Nanobody variants against a bacterial putative pre-16S rRNA nuclease

Target, a putative pre-16S rRNA nuclease from bacteria: MKTYLGIDYGKSKIGLAKGTDETRVATPMRILENNEKAIKLLDEIVDINEIDEIVVGYPLSLSGEVGPQAREVDAFIEEVAQAIDKPVNKQDERFSSRSAVSKGDDDASAAALILQTYLERISNN

Starting nanobody (VHH): QLQLVESGGGLVQAGGSMRLSCAASRNFNAALLGWHRQAPGKQRELVAKILFGEISYADSVKGRFTISRDNTKNTVYLQMNSLKVEDTAVYYCAALDEETVRRYWGQGTQVTVSS

A model of the two together, with the target as the first chain:
Amino acid sequence: MKTYLGIDYGKSKIGLAKGTDETRVATPMRILENNEKAIKLLDEIVDINEIDEIVVGYPLSLSGEVGPQAREVDAFIEEVAQAIDKPVNKQDERFSSRSAVSKGDDDASAAALILQTYLERISNN
Amino acid sequence: QLQLVESGGGLVQAGGSMRLSCAASRNFNAALLGWHRQAPGKQRELVAKILFGEISYADSVKGRFTISRDNTKNTVYLQMNSLKVEDTAVYYCAALDEETVRRYWGQGTQVTVSS
Repeated sequence: MKTYLGIDYGKSKIGLAKGTDETRVATPMRILENNEKAIKLLDEIVDINEIDEIVVGYPLSLSGEVGPQAREVDAFIEEVAQAIDKPVNKQDERFSSRSAVSKGDDDASAAALILQTYLERISNN
Repeated sequence: QLQLVESGGGLVQAGGSMRLSCAASRNFNAALLGWHRQAPGKQRELVAKILFGEISYADSVKGRFTISRDNTKNTVYLQMNSLKVEDTAVYYCAALDEETVRRYWGQGTQVTVSS
């Protein structure tokens, strides 16, 4: 059994979700402020939840091009990779981000959709 | 500074029960509250945790131990039932303060389970 942390990166807020390849269910966990504390708090969350792998939503354009938002996510992934010794996987957001709604816990729900899509994809081996 | 103080440890017969308490010196936003233990000659291990309200347990204690929190008293508990000799350890309370992103540990309380 491997445990996964799903991340929806935003400029002001970071949504988190957790799931396993055993249950294949992603559950919203938390919204973090995207500030100077975020990476350290992520490291602690990864450690205590025994996270095996990280999954970050990757906001490609509908045509599949890397735009400014995707480049911001790339910078975030580099920062995570330097601070947290766990594999980081990109998950194409084009389908999961469209099902997110603009309501209270949107970032954590978006993270859960990202992770859910990833878990379903890898379950087909 | 945040201080965590454990209490409730001691000697208990195998099959018995014991409740540990961990009192925080002030209110804080706890991203994590947990119990760890360290048996003689072994590494410290996680026993139970509450992370953003989600509770989980180590496999060795599932069904026997229960973690709970009283937010109004800044206190976390560990109810230990059906105790075994292998549960003998120093038990430590741990917390992660969300605001400061600092991890705090208590001084520990000894639990000894006799056969």

The site on the target combined strand residues Leu16, Lys18, Met29, Arg30 and Leu32 with helical residues Lys37, Lys40, Leu41, Glu44, Ile45, Asp47, Ile48 and Asn49, mixing hydrophobic surface with charges of both signs. Numbering is sequential along each chain and follows no antibody scheme.

Nothing was measured experimentally; all structures and binding effects were computational predictions. Each variant was made from, and compared with, the best design so far, called the reference. The first reference was the starting nanobody, which could not be placed on the target with confidence.

1. E54Y, in CDR2, decreased predicted affinity. The swap replaced a negative charge with an aromatic ring, but neither the reference nor the variant had a reliable binding geometry, so contacts could not explain the result. The binder kept Glu54.

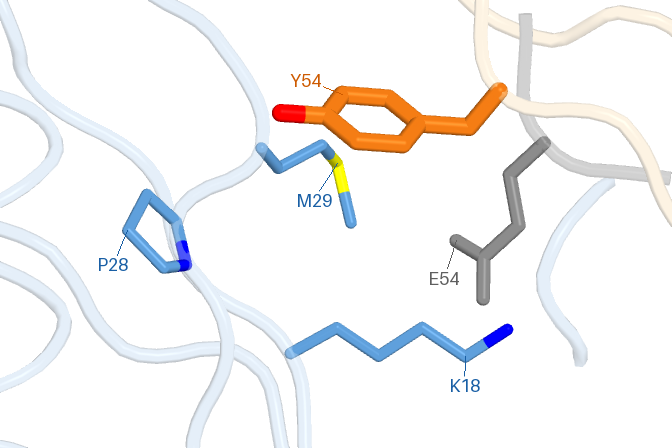
E54Y is shown with the old side chain in gray, the new one in orange, and target Lys18, Pro28 and Met29 in blue. These views use one predicted model apiece and draw its polar contacts as dashes; the discussion ignores those that don't recur across predictions.

2. F52H, also in CDR2, was computed to be unfavorable. Histidine offered a smaller, more polar ring than phenylalanine. The nanobody's placement was uncertain both before and after, so no particular contact could be blamed, and the swap was dropped.

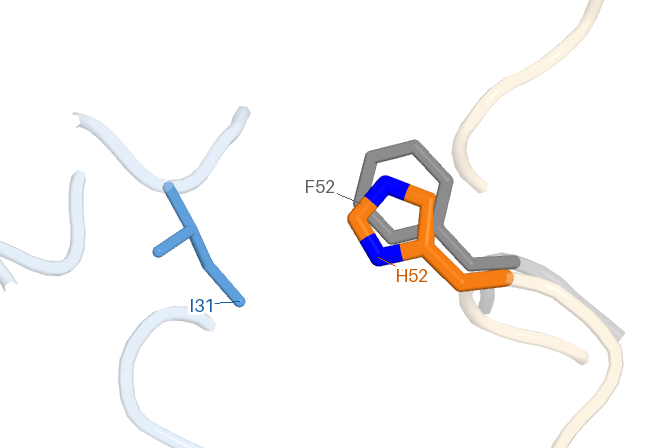
F52H is shown with target Ile31, the old binder laid onto the new pose.

3. For F52M, the predicted effect was negative. Methionine kept the position hydrophobic while trading a rigid ring for a flexible chain. The complex remained poorly defined, and the starting nanobody stayed the reference.

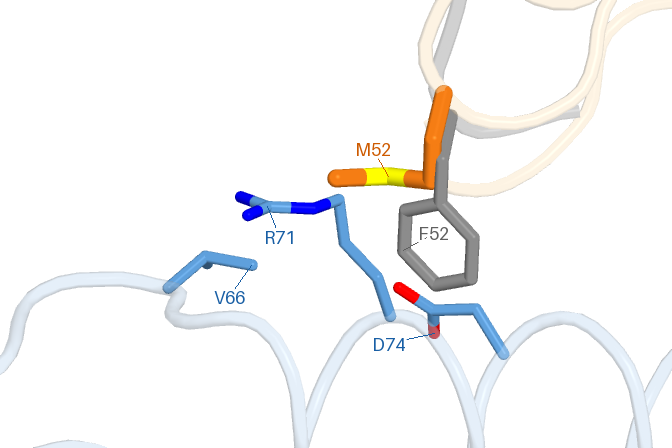
F52M is shown with target Val66, Arg71 and Asp74, the old binder laid onto the new pose.

4. F52W increased predicted affinity. Where the Phe52 design had lacked a dependable placement, the variant had one, with binder Trp52 resting against target Met29, Arg30 and Leu32 on the strand side of the site and Ile45 on the helical side. The larger indole ring probably spanned this largely nonpolar patch better than phenylalanine, histidine or methionine could. This variant became the reference.

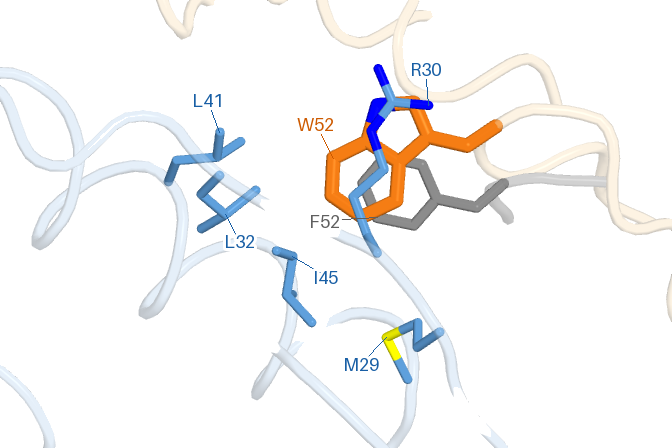
F52W is shown among target Met29, Arg30, Leu32, Leu41 and Ile45.

5. L51H was predicted to be strongly damaging. Binder Leu51, next to Trp52 in CDR2, had only grazed target Asn49, yet with histidine there the nanobody could no longer be placed reliably. So slight a contact did not explain the loss; the polar ring may have disturbed the loop that presents Trp52. Leu51 was retained.

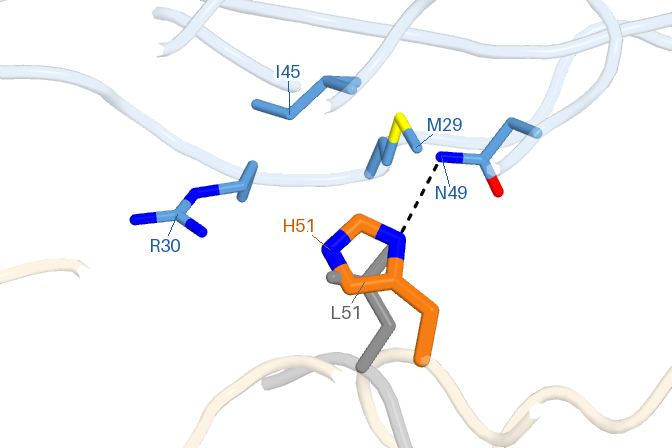
L51H is shown with target Met29, Arg30, Ile45 and Asn49.

6. E99P, in CDR3, was expected to reduce affinity greatly. Binder Glu99 had made a backbone hydrogen bond to target Lys37, whereas the proline variant had no well-defined binding mode. Proline restricts backbone angles and lacks an amide hydrogen, so it may have been incompatible with the loop shape behind that bond. The reference was unchanged.

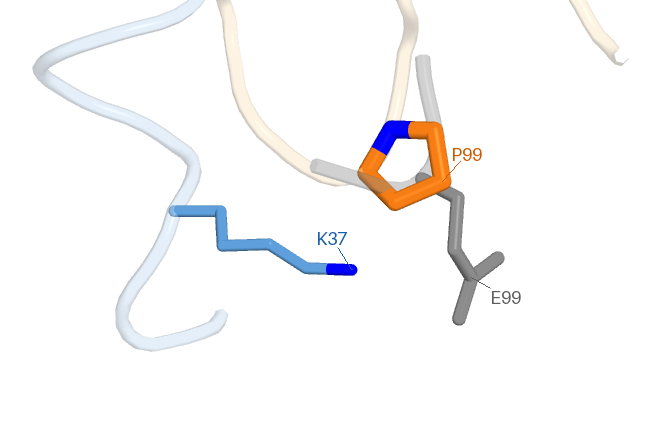
E99P is shown with target Lys37, the variant laid onto the earlier design's pose.

7. W52L caused a large decrease in predicted affinity. The binder's tryptophan had covered target Met29, Arg30, Leu32 and Ile45, and with leucine the placement became uncertain. Hydrophobicity alone was apparently insufficient, as a small branched side chain cannot supply the broad, flat face of an indole. Trp52 stayed.

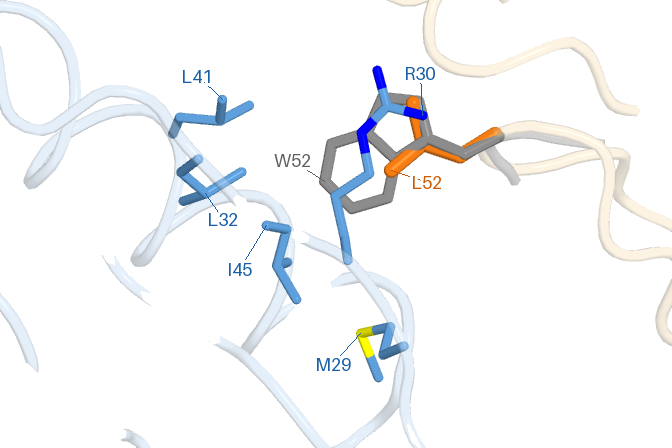
W52L is shown with target Met29, Arg30, Leu32, Leu41 and Ile45, the variant overlaid on the earlier pose.

8. K49E, in CDR2, was computed to be highly unfavorable. Binder Lys49 had sat near the like charge of target Lys18 while hydrogen bonding to target Asn49. Reversing the charge could in principle have relieved repulsion, but it left no trustworthy model of the complex. Lysine's reach and ability to donate a hydrogen bond may have outweighed that repulsion, and Lys49 was kept.

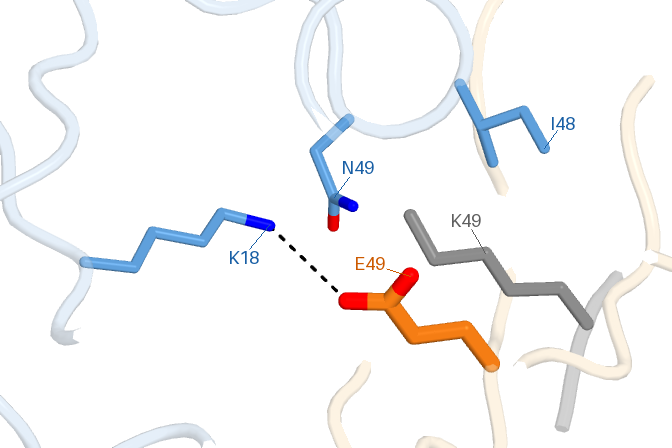
K49E is shown with target Lys18, Ile48 and Asn49.

9. E99D was predicted to be advantageous. Binder Asp99 kept both the negative charge of glutamate and the backbone hydrogen bond to target Lys37, so the contacts did not account for the gain. The shorter side chain may have favored a CDR3 conformation that proline could not adopt. The reference now carried F52W+E99D.

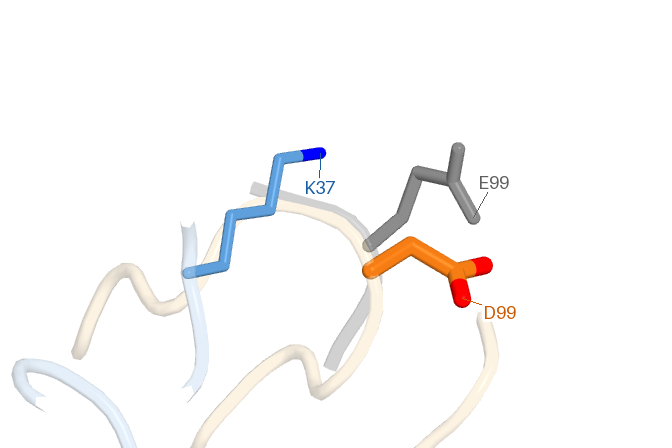
E99D is shown with target Lys37.

10. L32F, in CDR1, was expected to enhance affinity. Binder Leu32 had leaned on Ile48 of the target helix, and Phe32 met the same residue. With the partner unchanged, the benefit plausibly came from a larger, flatter side chain covering it more fully. The swap was carried forward, making L32F+F52W+E99D the reference.

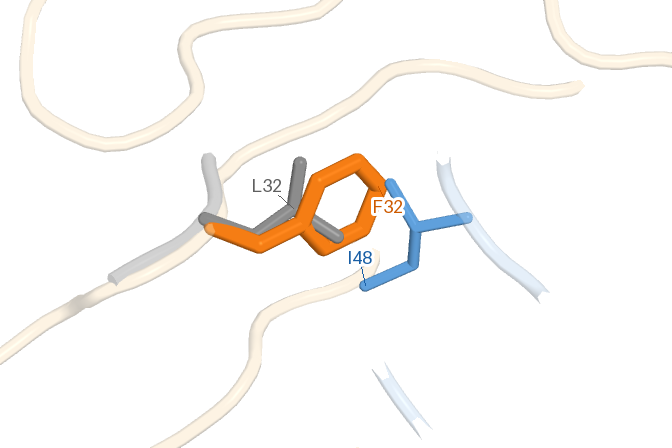
L32F is shown with target Ile48.

11. The predicted effect of R102W, in CDR3, was strongly negative. Binder Arg102 had made only marginal contact with target Lys40, but the tryptophan variant lacked a reliable placement. That contact offered little explanation. The bulky ring may have disrupted the neighboring binder residues Val101 and Arg103, and the swap was not kept.

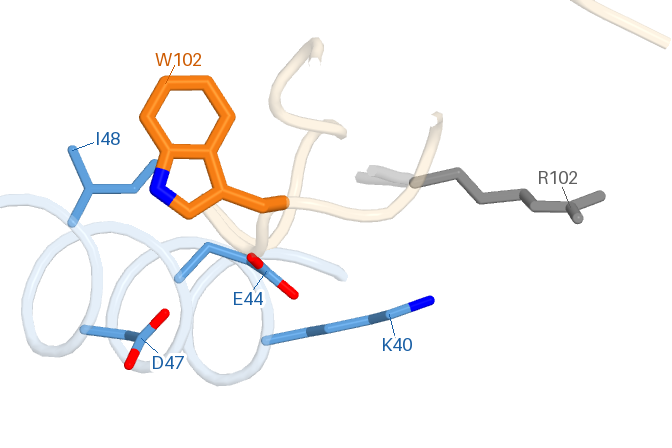
R102W is shown with target Lys40, Glu44, Asp47 and Ile48, the variant overlaid on the earlier pose.

12. With E98M, predicted affinity decreased sharply. Binder Glu98, in CDR3, had formed a salt bridge with target Arg30 while lying against target Leu41. Methionine preserved the Leu41 contact but could not pair with the arginine, which suggested that the charge was the valuable part of this side chain. Glu98 remained in the reference.

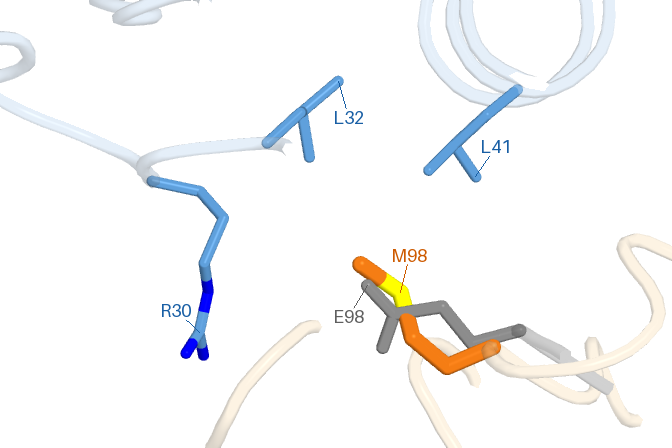
E98M is shown with target Arg30, Leu32 and Leu41.

13. W52Y was computed to be very unfavorable. In the reference, binder Trp52 reached target Leu16, Met29, Arg30, Leu32 and Ile45; tyrosine held on to only Arg30 and Ile45. Binder Leu51 gained packing against target Ile48, but this did not compensate. The smaller aromatic ring apparently left the hydrophobic strand residues uncovered, and tryptophan was retained.

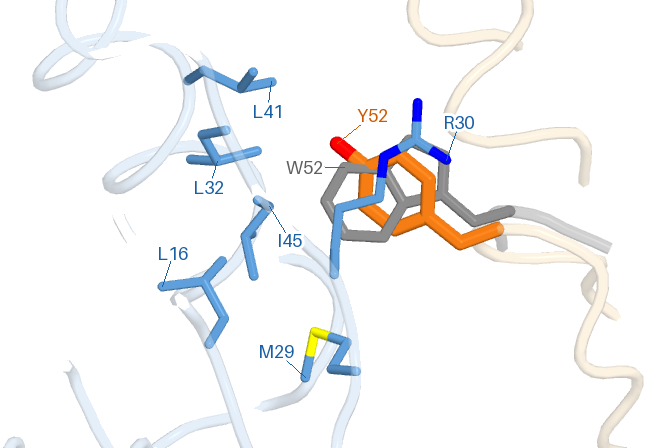
W52Y is shown among target Leu16, Met29, Arg30, Leu32, Leu41 and Ile45.

14. L51S was expected to reduce affinity substantially. Binder Leu51 had just brushed target Ile45 and Asn49, and with serine the binding geometry became uncertain. As both a small polar residue and the larger histidine had fared poorly, leucine's nonpolar bulk probably helped to shape CDR2. The reference stood.

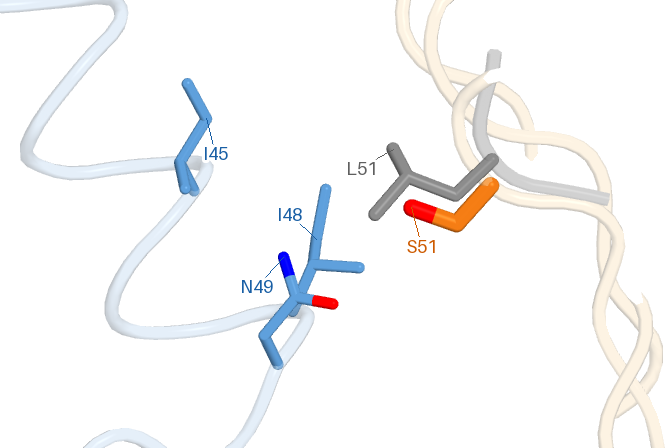
L51S is shown with target Ile45, Ile48 and Asn49.

15. L51N had a large negative predicted effect. In place of leucine's light contacts with target Ile45 and Asn49, binder Asn51 formed a hydrogen bond to target Asn49, while binder Lys49 lost its own bond to that residue. The variant thus seemed to exchange one hydrogen bond for another at the cost of a hydrophobic side chain. It was set aside.

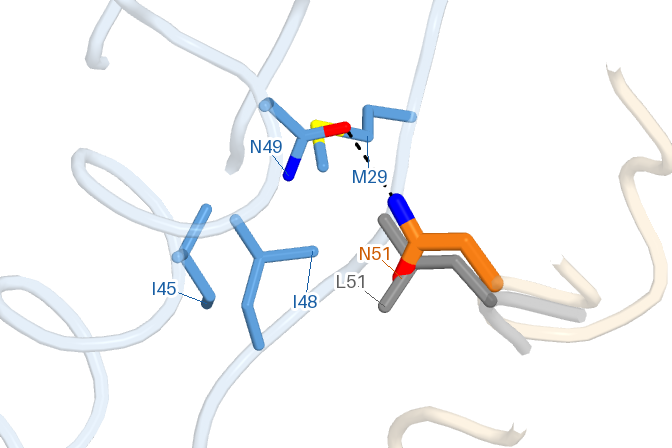
L51N is shown with target Met29, Ile45, Ile48 and Asn49.

16. W52R was predicted to be severely damaging. The packing of binder Trp52 against target Leu16, Met29, Arg30, Leu32 and Ile45 gave way to an ill-defined complex. Arginine is long, but it is also flexible and positively charged, probably a poor match for a hydrophobic patch that included target Arg30. The reference kept Trp52.

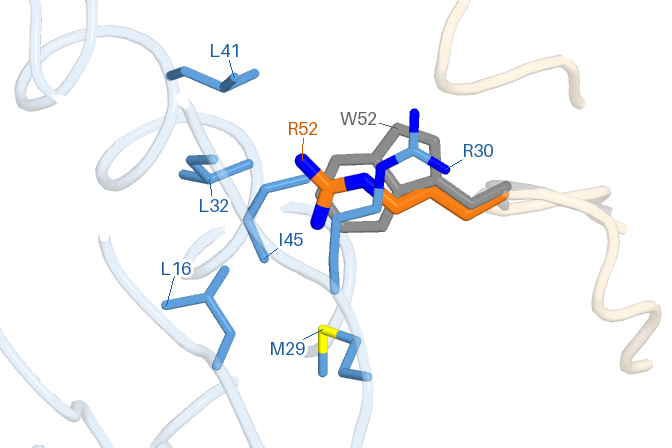
W52R is shown with target Leu16, Met29, Arg30, Leu32, Leu41 and Ile45, the variant overlaid on the earlier pose.

17. R102Q was predicted to be tolerated, with about the same result as the reference. Binder Gln102 skimmed target Lys40 just as arginine had. The positive charge therefore appeared dispensable, and the contrast with tryptophan suggested that a flexible polar side chain suited this position. With no clear gain, Arg102 stayed.

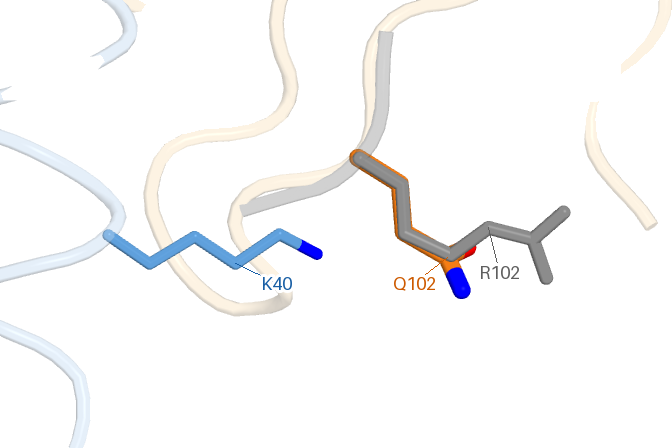
R102Q is shown with target Lys40.

18. W52M greatly decreased predicted affinity and was not adopted. Binder Trp52 had lain across target Leu16, Met29, Arg30, Leu32 and Ile45, whereas the methionine variant could not be positioned with confidence. Even with binder Phe32 and Asp99 present, a slender hydrophobic chain seemed unable to stand in for the indole.

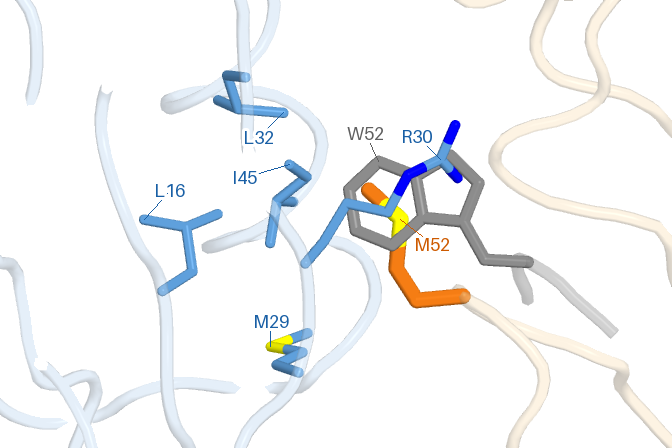
W52M is shown among target Leu16, Met29, Arg30, Leu32 and Ile45.

The best design overall was variant 10, L32F+F52W+E99D. It was computed to be far more favorable than the starting nanobody, and its interface was predicted with confidence.

Final nanobody: QLQLVESGGGLVQAGGSMRLSCAASRNFNAAFLGWHRQAPGKQRELVAKILWGEISYADSVKGRFTISRDNTKNTVYLQMNSLKVEDTAVYYCAALDEDTVRRYWGQGTQVTVSS

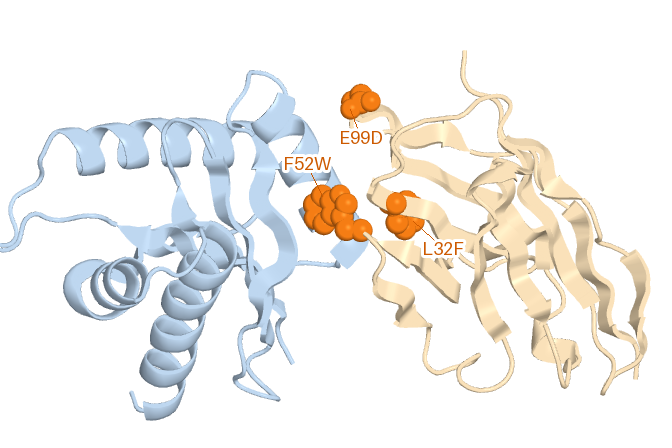
The whole final complex is shown with the target in pale blue, the binder in pale orange, and the side chains of L32F+F52W+E99D as orange spheres.

Against this target, the predictions favored tryptophan at binder position 52, covering target Leu16, Met29, Arg30, Leu32 and Ile45. No other side chain tried there matched it. They also favored phenylalanine over leucine at binder position 32, against target Ile48, and an acidic side chain at position 98 to pair with target Arg30. At position 99, which bonded to target Lys37 through the backbone, aspartate was preferred to glutamate. Lysine was preferred to glutamate at binder position 49, where it hydrogen bonded to target Asn49 despite the nearby target Lys18.

The rest of the modelled interface ran between CDR3 and the target helix. Binder Leu96 lay against target Glu44 and Ile48. Binder Val101 contacted target Lys37, Lys40 and Leu41, with a backbone hydrogen bond to Lys40. Binder Arg103 formed salt bridges with target Glu44 and Asp47 and rested on Ile48. These contacts suggested nonpolar side chains at 96 and 101 and a positive one at 103, although none of these positions was varied.

The predictions argued against smaller or charged residues at binder position 52, charge reversal at 49, loss of the acid at 98 and proline at 99. They also disfavored polar replacements for Leu51 and tryptophan at 102, where glutamine was tolerated, so slight contact with the target did not mean that a position was free to change.